Student: The target is an HTH marR-type domain-containing protein from Bacillota: MYNGGYLISQIHKLTGRKINELLKEASVSEFNSSQGIILSSLWAKGEQTIKEIGKTTGLAKTSLSSMLDRMEGQNLIQKIENKEDGRSTIIKLTEKSKALEKVYQNITDEMVVQYYNGFSEEEIRAFESTLERVVRNLEGKN

The starting binder is a nanobody: EVQLVESGGGLVQAGGSLRLSCVASGITNGYSEMAWYRQPPGNERDWVATISWLLIVYADSVKGRFTVSRDNAKNTLYLQMNSLEPEDTATYYCWDGKNEIWGQGTLVTVSS

In silico complex, binder last:
């Protein structure tokens, strides 16, 4: 019996819990691990439409919409009109959230250290290579 | 001190492929966020792609054609560029987010 789907689900949940734990230890209360994924897309790519964030993060439209409303209320993002397409909304970082990028990078660096504790470089490479094969199968790219 | 050295640039015909490498030397953090940028002749430096623990993201102009990857054992960041177009002509730079340093760049010229 194969348990790969269960294991991936557990890794996803535990990764989120650990990041929240690390944020708390660093006294970062401005956002949680789920919001950190959205912020990571904005830090890396810059201003984006809601559709673009969904593609980058893999978050479902309904989940993303409610998370962005909450993040706007927390002053983490701003919603602005897309001047070239008045029906779409552009999501922009606030100065508050721009200032948090370095702290979050430190948190994710620590997460990776804990995630791969006791692994050799060869083991990490094999693990990630196998995961990439599964991703390609699910996307239909072989 | 950390230094980044890009290589793999050159002249290629439209539709062709190149693989760029960025080798880090000195004290490095193989888990840090890294990125590729490019500067077309006479223009500003544009973001191309970022690889981090949580996300791999691409500029819209290169999505589906370029692939970023990392080999931590070799301290090397790669950019596989397929289906190259003349608009991809630029000097390509790698960037290390932890140390906030740039490489010297490698020139890619795509002829029609």
């Amino acid at each position: 019996m194969y348990n790969g789907g269960y294991l991936i689900s557990q890794i996803h949940k535990l990764t989120g819990r650990k990041i929240n734990e690390l944020l708390k230890e660093a006294s970062v209360s401005e956002f949680n691990s789920s919001q950190g994924i959205i912020l990571s897309s904005l830090w890396a790519k810059g201003e984006q439409t809601i559709k673009e964030i969904g593609k980058t993060t893999g978050l479902a439209k309904t989940s993303l919409s409610s998370m962005l409303d909450r993040m706007e209320g927390q002053n983490l993002i701003q919603k602005i009109e897309n001047k070239e397409d008045g029906r779409s909304t552009i999501i922009k970082l606030t100065e508050k959230s721009k200032a948090l990028e370095k702290v979050y990078q430190n948190i994710t660096d620590e997460m990776v250290v804990q995630y791969y504790n006791g692994f050799s470089e060869e083991e990490i490479r094999a693990f990630e290579s196998t995961l990439e094969r599964v991703v390609r199968n699910l996307e239909g790219k072989n | 001190e950390v230094q980044l050295v890009e290589s793999g640039g050159g002249l290629v015909q439209a539709g062709g492929s190149l693989r760029l490498s960025c080798v880090a030397s000195g004290i490095t953090n193989g888990y840090s966020e890294m990125a590729w940028y490019r500067q077309p002749p006479g223009n500003e430096r544009d973001w191309v792609a970022t690889i981090s623990w949580l996300l791999i993201v691409y500029a819209d102009s290169v999505k589906g054609r370029f692939t970023v990857s990392r080999d931590n054992a070799k301290n090397t960041l790669y950019l596989q560029m397929n289906s190259l177009e003349p608009e991809d002509t630029a000097t390509y730079y790698c960037w290390d987010g932890k140390n906030e340093i740039w490489g010297q760049g490698t020139l890619v010229t795509v002829s029609s």

How does it sit?

Tutor: Numbering sequentially along each chain, its CDR2 lies against target helices: Trp53 on target Val112, Tyr115 and Tyr116, and Leu55 on target Ser40 and Ser41. Framework Trp47 covers target Ala44 and Lys45, while Asp60 and Asp71 pair with target Lys45 and Arg125. CDR1 and CDR3 also make contact. All structures and outcomes here are computed predictions, untested by experiment.

Student: The first round swaps binder tryptophan 53 to methionine and valine 57, which touches target Thr56, to asparagine. Will the binder engage more strongly?

Tutor: No, far less strongly, by prediction. No reliable pose emerges, so contacts cannot explain it, and neither swap can be singled out. The start remains the current lead.

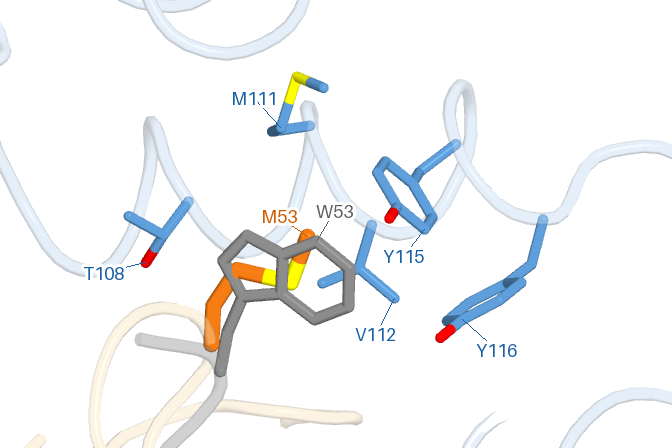
Tryptophan 53 to methionine, old side chain gray and new orange, with target Val112, Tyr115 and Tyr116 in blue. These views use one predicted model apiece and draw its polar contacts as dashes; the description keeps to bonds found in a majority of the models.

Student: Binder Tyr31 touches target Val112 and Val113. Would tyrosine 31 to phenylalanine leave binding unaffected?

Tutor: Yes, essentially unaffected in the model, so it is not kept. The ring holds target Val112 but loses Val113, suggesting that contact and the hydroxyl matter little.

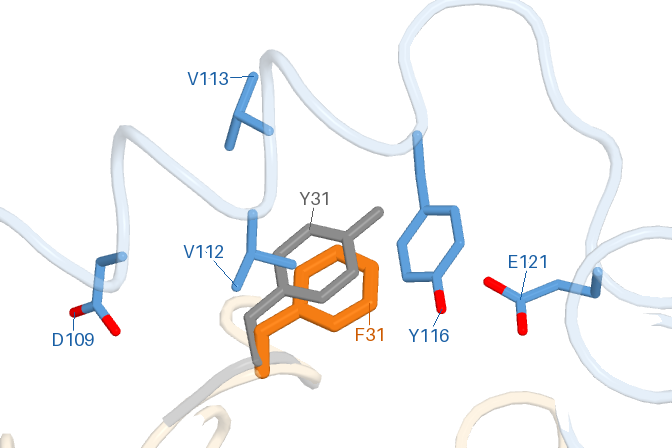
Tyrosine 31 to phenylalanine, near target Val112 and Val113.

Student: Binder Gly97's backbone hydrogen-bonds to target Lys102. How does glycine 97 to isoleucine alter the interaction?

Tutor: The predicted interaction hardly changes, and the lead stays. Isoleucine trades that bond for packing against target Gln105, perhaps an even exchange.

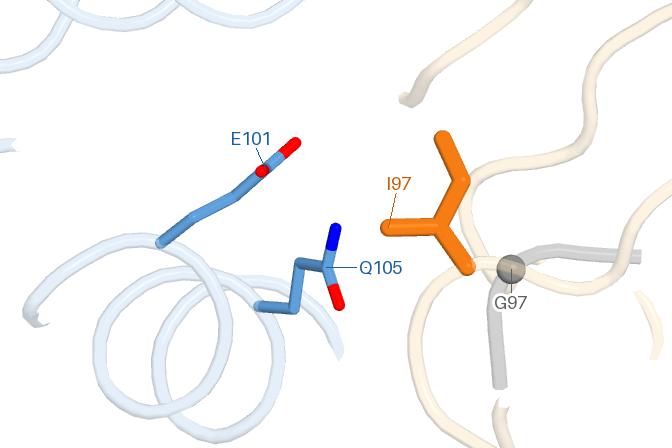
Glycine 97 to isoleucine, near target Glu101 and Gln105.

Student: Take tyrosine 31 to phenylalanine again, plus tyrosine 58, which grazes target Lys45, to phenylalanine. Help, hindrance or neither?

Tutor: Neither, as modelled, and both are dropped. Binder Phe31 keeps target Val112 and position 58 stays peripheral, so both hydroxyls seem dispensable.

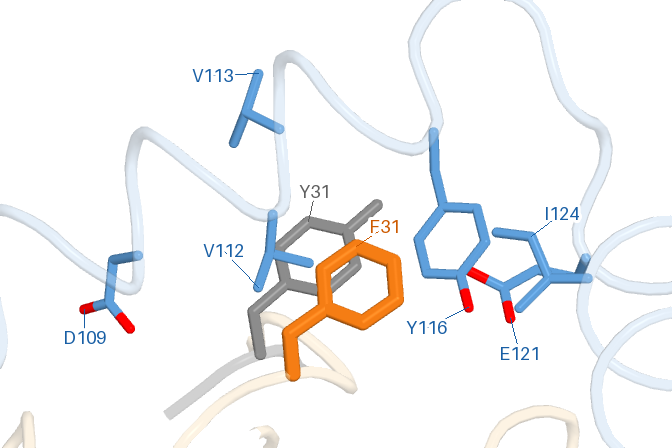
Tyrosine 31 to phenylalanine, near target Val112, Val113 and Tyr116.

Student: Binder Thr50 rests on target Ala44, and Leu54 on target Tyr104. With threonine 50 to isoleucine and leucine 54 to isoleucine, would binding remain the same?

Tutor: No, it is predicted to decrease sharply, so the lead stands. No dependable pose shows why. Added bulk or altered branching might disturb CDR2, but either swap could be responsible.

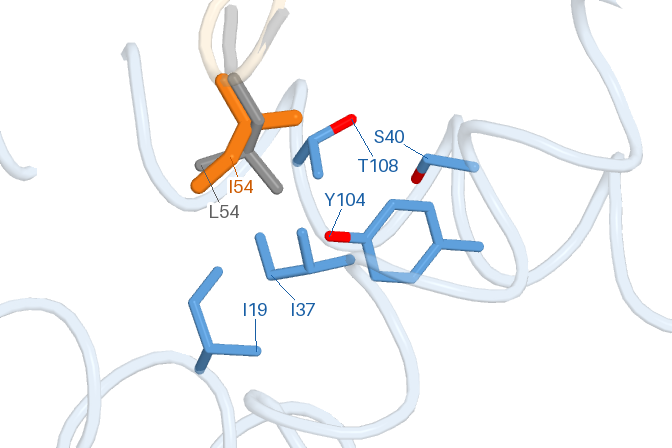
Leucine 54 to isoleucine, near target Ile37 and Tyr104.

Student: Binder Glu33 sits near target Glu101, and Gly97 bonds to target Lys102. Is glutamate 33 to lysine, with glycine 97 to serine, expected to enhance or reduce affinity?

Tutor: It is expected to enhance it, and this becomes the current lead. Binder Lys33 forms a salt bridge with target Glu101, Ser97 hydrogen-bonds to target Gln105, and Leu54 gains target Ile37. Turning repulsion into attraction plausibly helps, though the swaps arrive together.

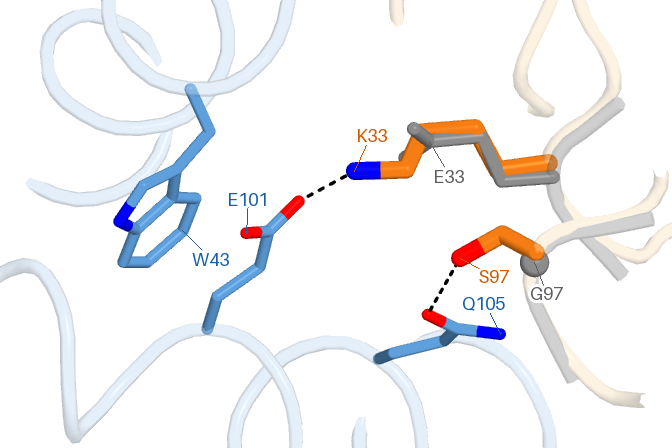
Glutamate 33 to lysine and glycine 97 to serine, near target Glu101 and Gln105.

Student: Binder Leu54 now touches target Ile37 and Tyr104. Will leucine 54 to aspartate, with the peripheral tyrosine 58 to phenylalanine, strengthen engagement?

Tutor: No, predicted strength is similar, and neither is kept. Binder Asp54 retains target Ile37 and hydrogen-bonds to target Ser40 and Tyr104, perhaps offsetting the cost of burying a charge. Binder Phe58 stays marginal, and Glu100 loses its salt bridge to target Lys102.

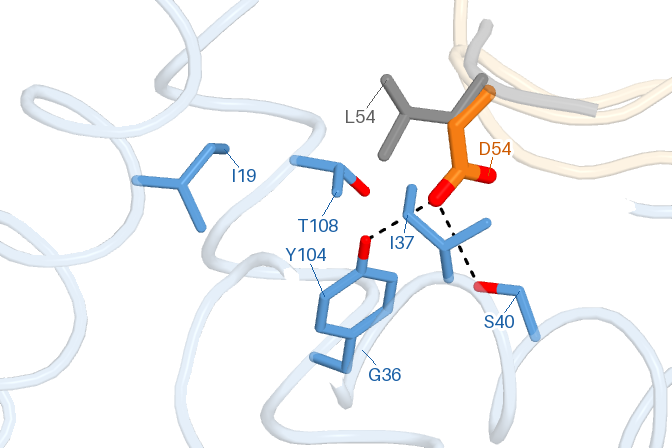
Leucine 54 to aspartate, near target Ile37, Ser40 and Tyr104.

Student: Binder Tyr31 lies on the two target valines, and Ser97 bonds to target Gln105. Would tyrosine 31 to arginine and serine 97 to alanine leave binding unaffected?

Tutor: Yes, essentially, as computed, so the lead is unchanged. Binder Arg31 keeps target Val112 and pairs with target Glu121, while Ala97's backbone bonds to target Gln105. The new contacts may simply replace the old.

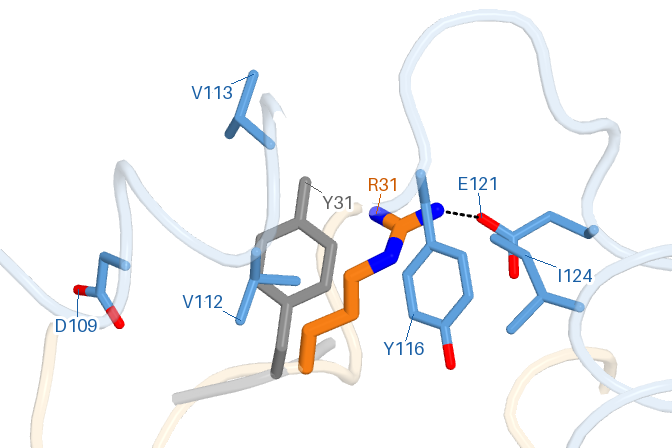
Tyrosine 31 to arginine, near target Val112 and Glu121.

Student: From those same starting contacts, how do tyrosine 31 to alanine and serine 97 to glycine alter the interaction?

Tutor: They leave it about unaltered in the prediction and are not adopted. Binder Ala31 only brushes target Asp109, while Gly97's backbone reaches target Gln105. Neither side chain seems essential, which points toward binder Lys33 for the earlier gain.

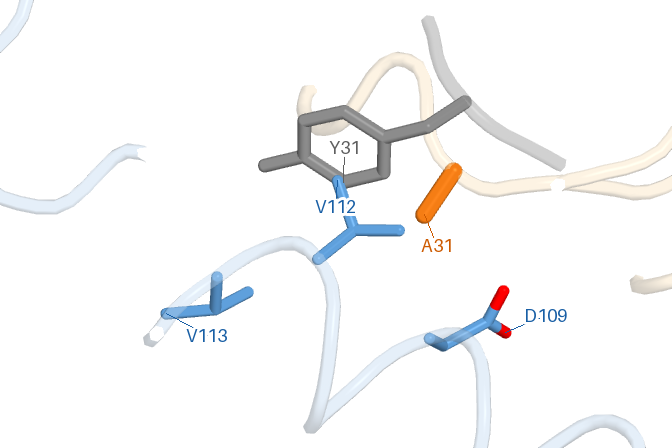
Tyrosine 31 to alanine, near target Asp109, Val112 and Val113.

Student: Binder Val57 now nestles against target Ala44, Lys45 and Thr56. What is your verdict on valine 57 to glutamine?

Tutor: A predicted hindrance, so valine stays. Glutamine keeps target Thr56 and hydrogen-bonds to target Ser41 but abandons the other two, and binder Leu54 loses target Ile37. A compact nonpolar group apparently fits better.

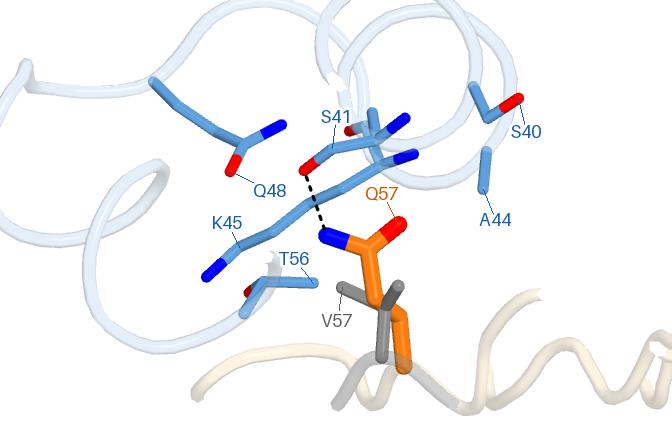
Valine 57 to glutamine, near target Ser41, Ala44, Lys45 and Thr56.

Student: In the current lead, Trp53 touches target Val112 and Tyr115. If tryptophan 53 to phenylalanine were the only difference, would binding remain the same?

Tutor: No, modelled binding increases, giving a new lead. Phenylalanine keeps both contacts and adds target Met111 and Tyr116, although binder Leu54 loses target Tyr104. The smaller ring probably settles better into this hydrophobic patch.

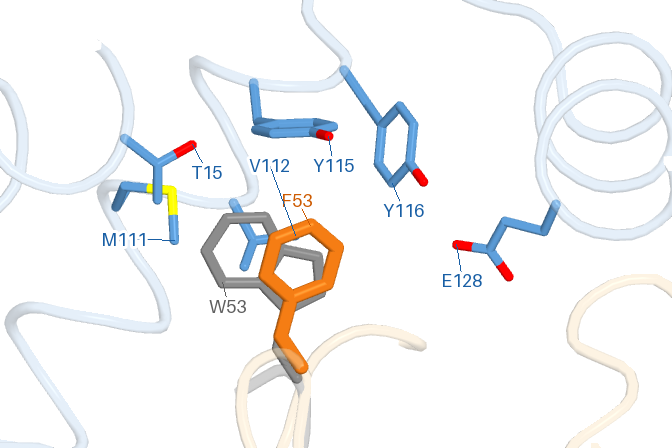
Tryptophan 53 to phenylalanine, near target Met111, Val112, Tyr115 and Tyr116.

Student: Binder Asn29 skims target Asp109, and Gly30 has no lasting contact. Should asparagine 29 to glycine with glycine 30 to arginine enhance or reduce affinity?

Tutor: Enhancement is expected, and both join the lead. Binder Arg30 hydrogen-bonds to the backbone of target Tyr116 and Phe119 and pairs with target Glu121. That seemingly outweighs losses elsewhere, including binder Lys98's salt bridge to target Asp109. Binder Gly29 makes no steady contact but may help the loop turn.

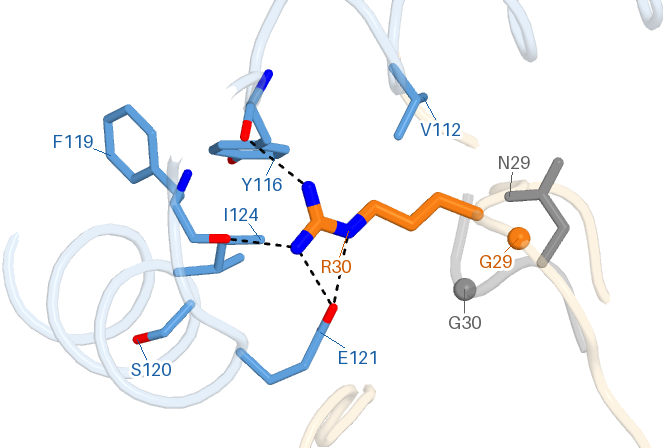
Asparagine 29 to glycine and glycine 30 to arginine, with the old binder overlaid on the new pose, near target Tyr116, Phe119 and Glu121.

Student: Binder Phe53 touches target Met111, Val112 and Tyr115, and Lys98's backbone bonds to target Lys102. Will phenylalanine 53 to tryptophan plus lysine 98 to tyrosine strengthen engagement?

Tutor: No, predicted engagement is much weaker, and the lead holds. Tryptophan trades target Met111 for Tyr116, tyrosine merely grazes target Asp109, and binder Arg30 loses its bonds to the target backbone. The earlier ring comparison implicates tryptophan, but tyrosine's share is unknown.

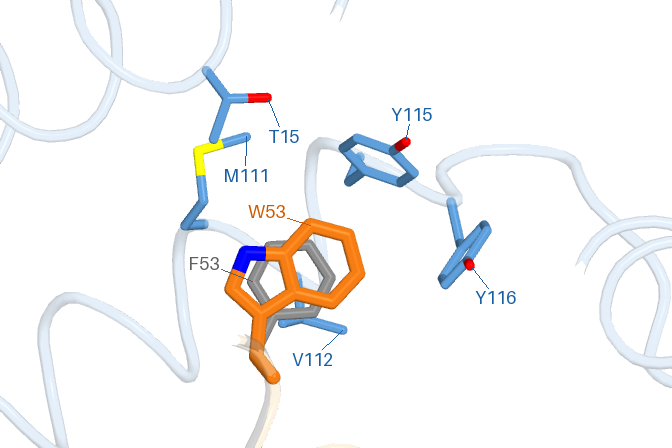
Phenylalanine 53 to tryptophan, near target Met111, Tyr115 and Tyr116.

Student: Binder Leu54 now contacts just target Ile37. Is it true that leucine 54 to phenylalanine leaves binding unaffected?

Tutor: No, computed binding drops, so leucine stays. The ring reaches target Thr15, Ile37, Thr108 and Met111, but binder Arg30 loses its hydrogen bonds and Val57 loses target Ala44. Extra bulk may shift the binder, gaining local packing at a cost elsewhere.

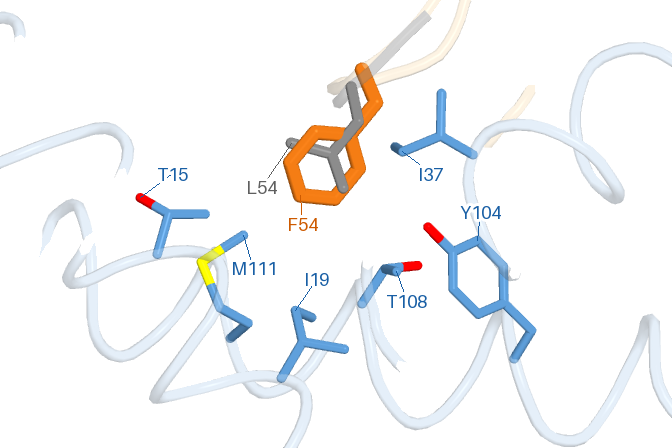
Leucine 54 to phenylalanine, near target Thr15, Ile37, Thr108 and Met111.

Student: Binder Arg30 holds target Tyr116, Phe119 and Glu121, and Ser97 holds target Gln105. How do arginine 30 to alanine and serine 97 to aspartate alter the interaction?

Tutor: The predicted interaction is diminished, and both are discarded. Alanine makes no stable contact, and aspartate loses the hydrogen bond while sitting near the like charge of target Glu101. Either could explain the decline.

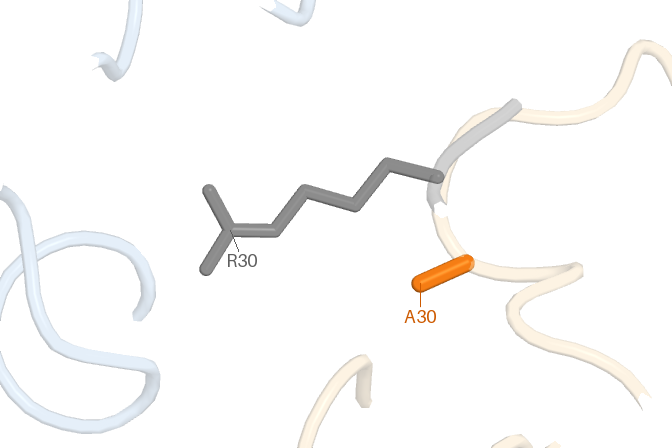
Arginine 30 to alanine, with the old binder overlaid on the new pose and no target residue close enough to draw.

Student: Which design comes out best overall?

Tutor: The one carrying Gly29, Arg30, Lys33, Phe53 and Ser97, predicted to bind far better than the start: EVQLVESGGGLVQAGGSLRLSCVASGITGRYSKMAWYRQPPGNERDWVATISFLLIVYADSVKGRFTVSRDNAKNTLYLQMNSLEPEDTATYYCWDSKNEIWGQGTLVTVSS

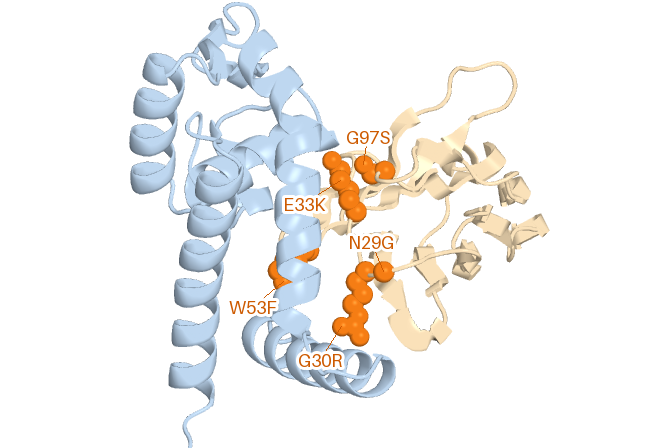
The final complex, target pale blue and binder pale orange, with side chains that differ from the start as orange spheres.

Student: What does this target want from a binder?

Tutor: The predictions favor a closely fitted CDR2: phenylalanine at 53 against target Met111, Val112 and Tyr115, a leucine-sized residue at 54, and valine at 57. Around it they favor positive charges, binder Lys33 facing target Glu101 and Arg30, alongside Gly29, reaching target Glu121 and nearby backbone. Binder Trp47, Leu55, Asp60 and Asp71 also make contacts but are never varied, while position 31 is tolerant and 97 accepts several uncharged residues.

They disfavor larger rings at 53, a ring at 54, glutamine at 57 and, probably, acidic side chains near target Glu101. Methionine 53 with asparagine 57 is also a pairing to avoid, as is isoleucine at both 50 and 54.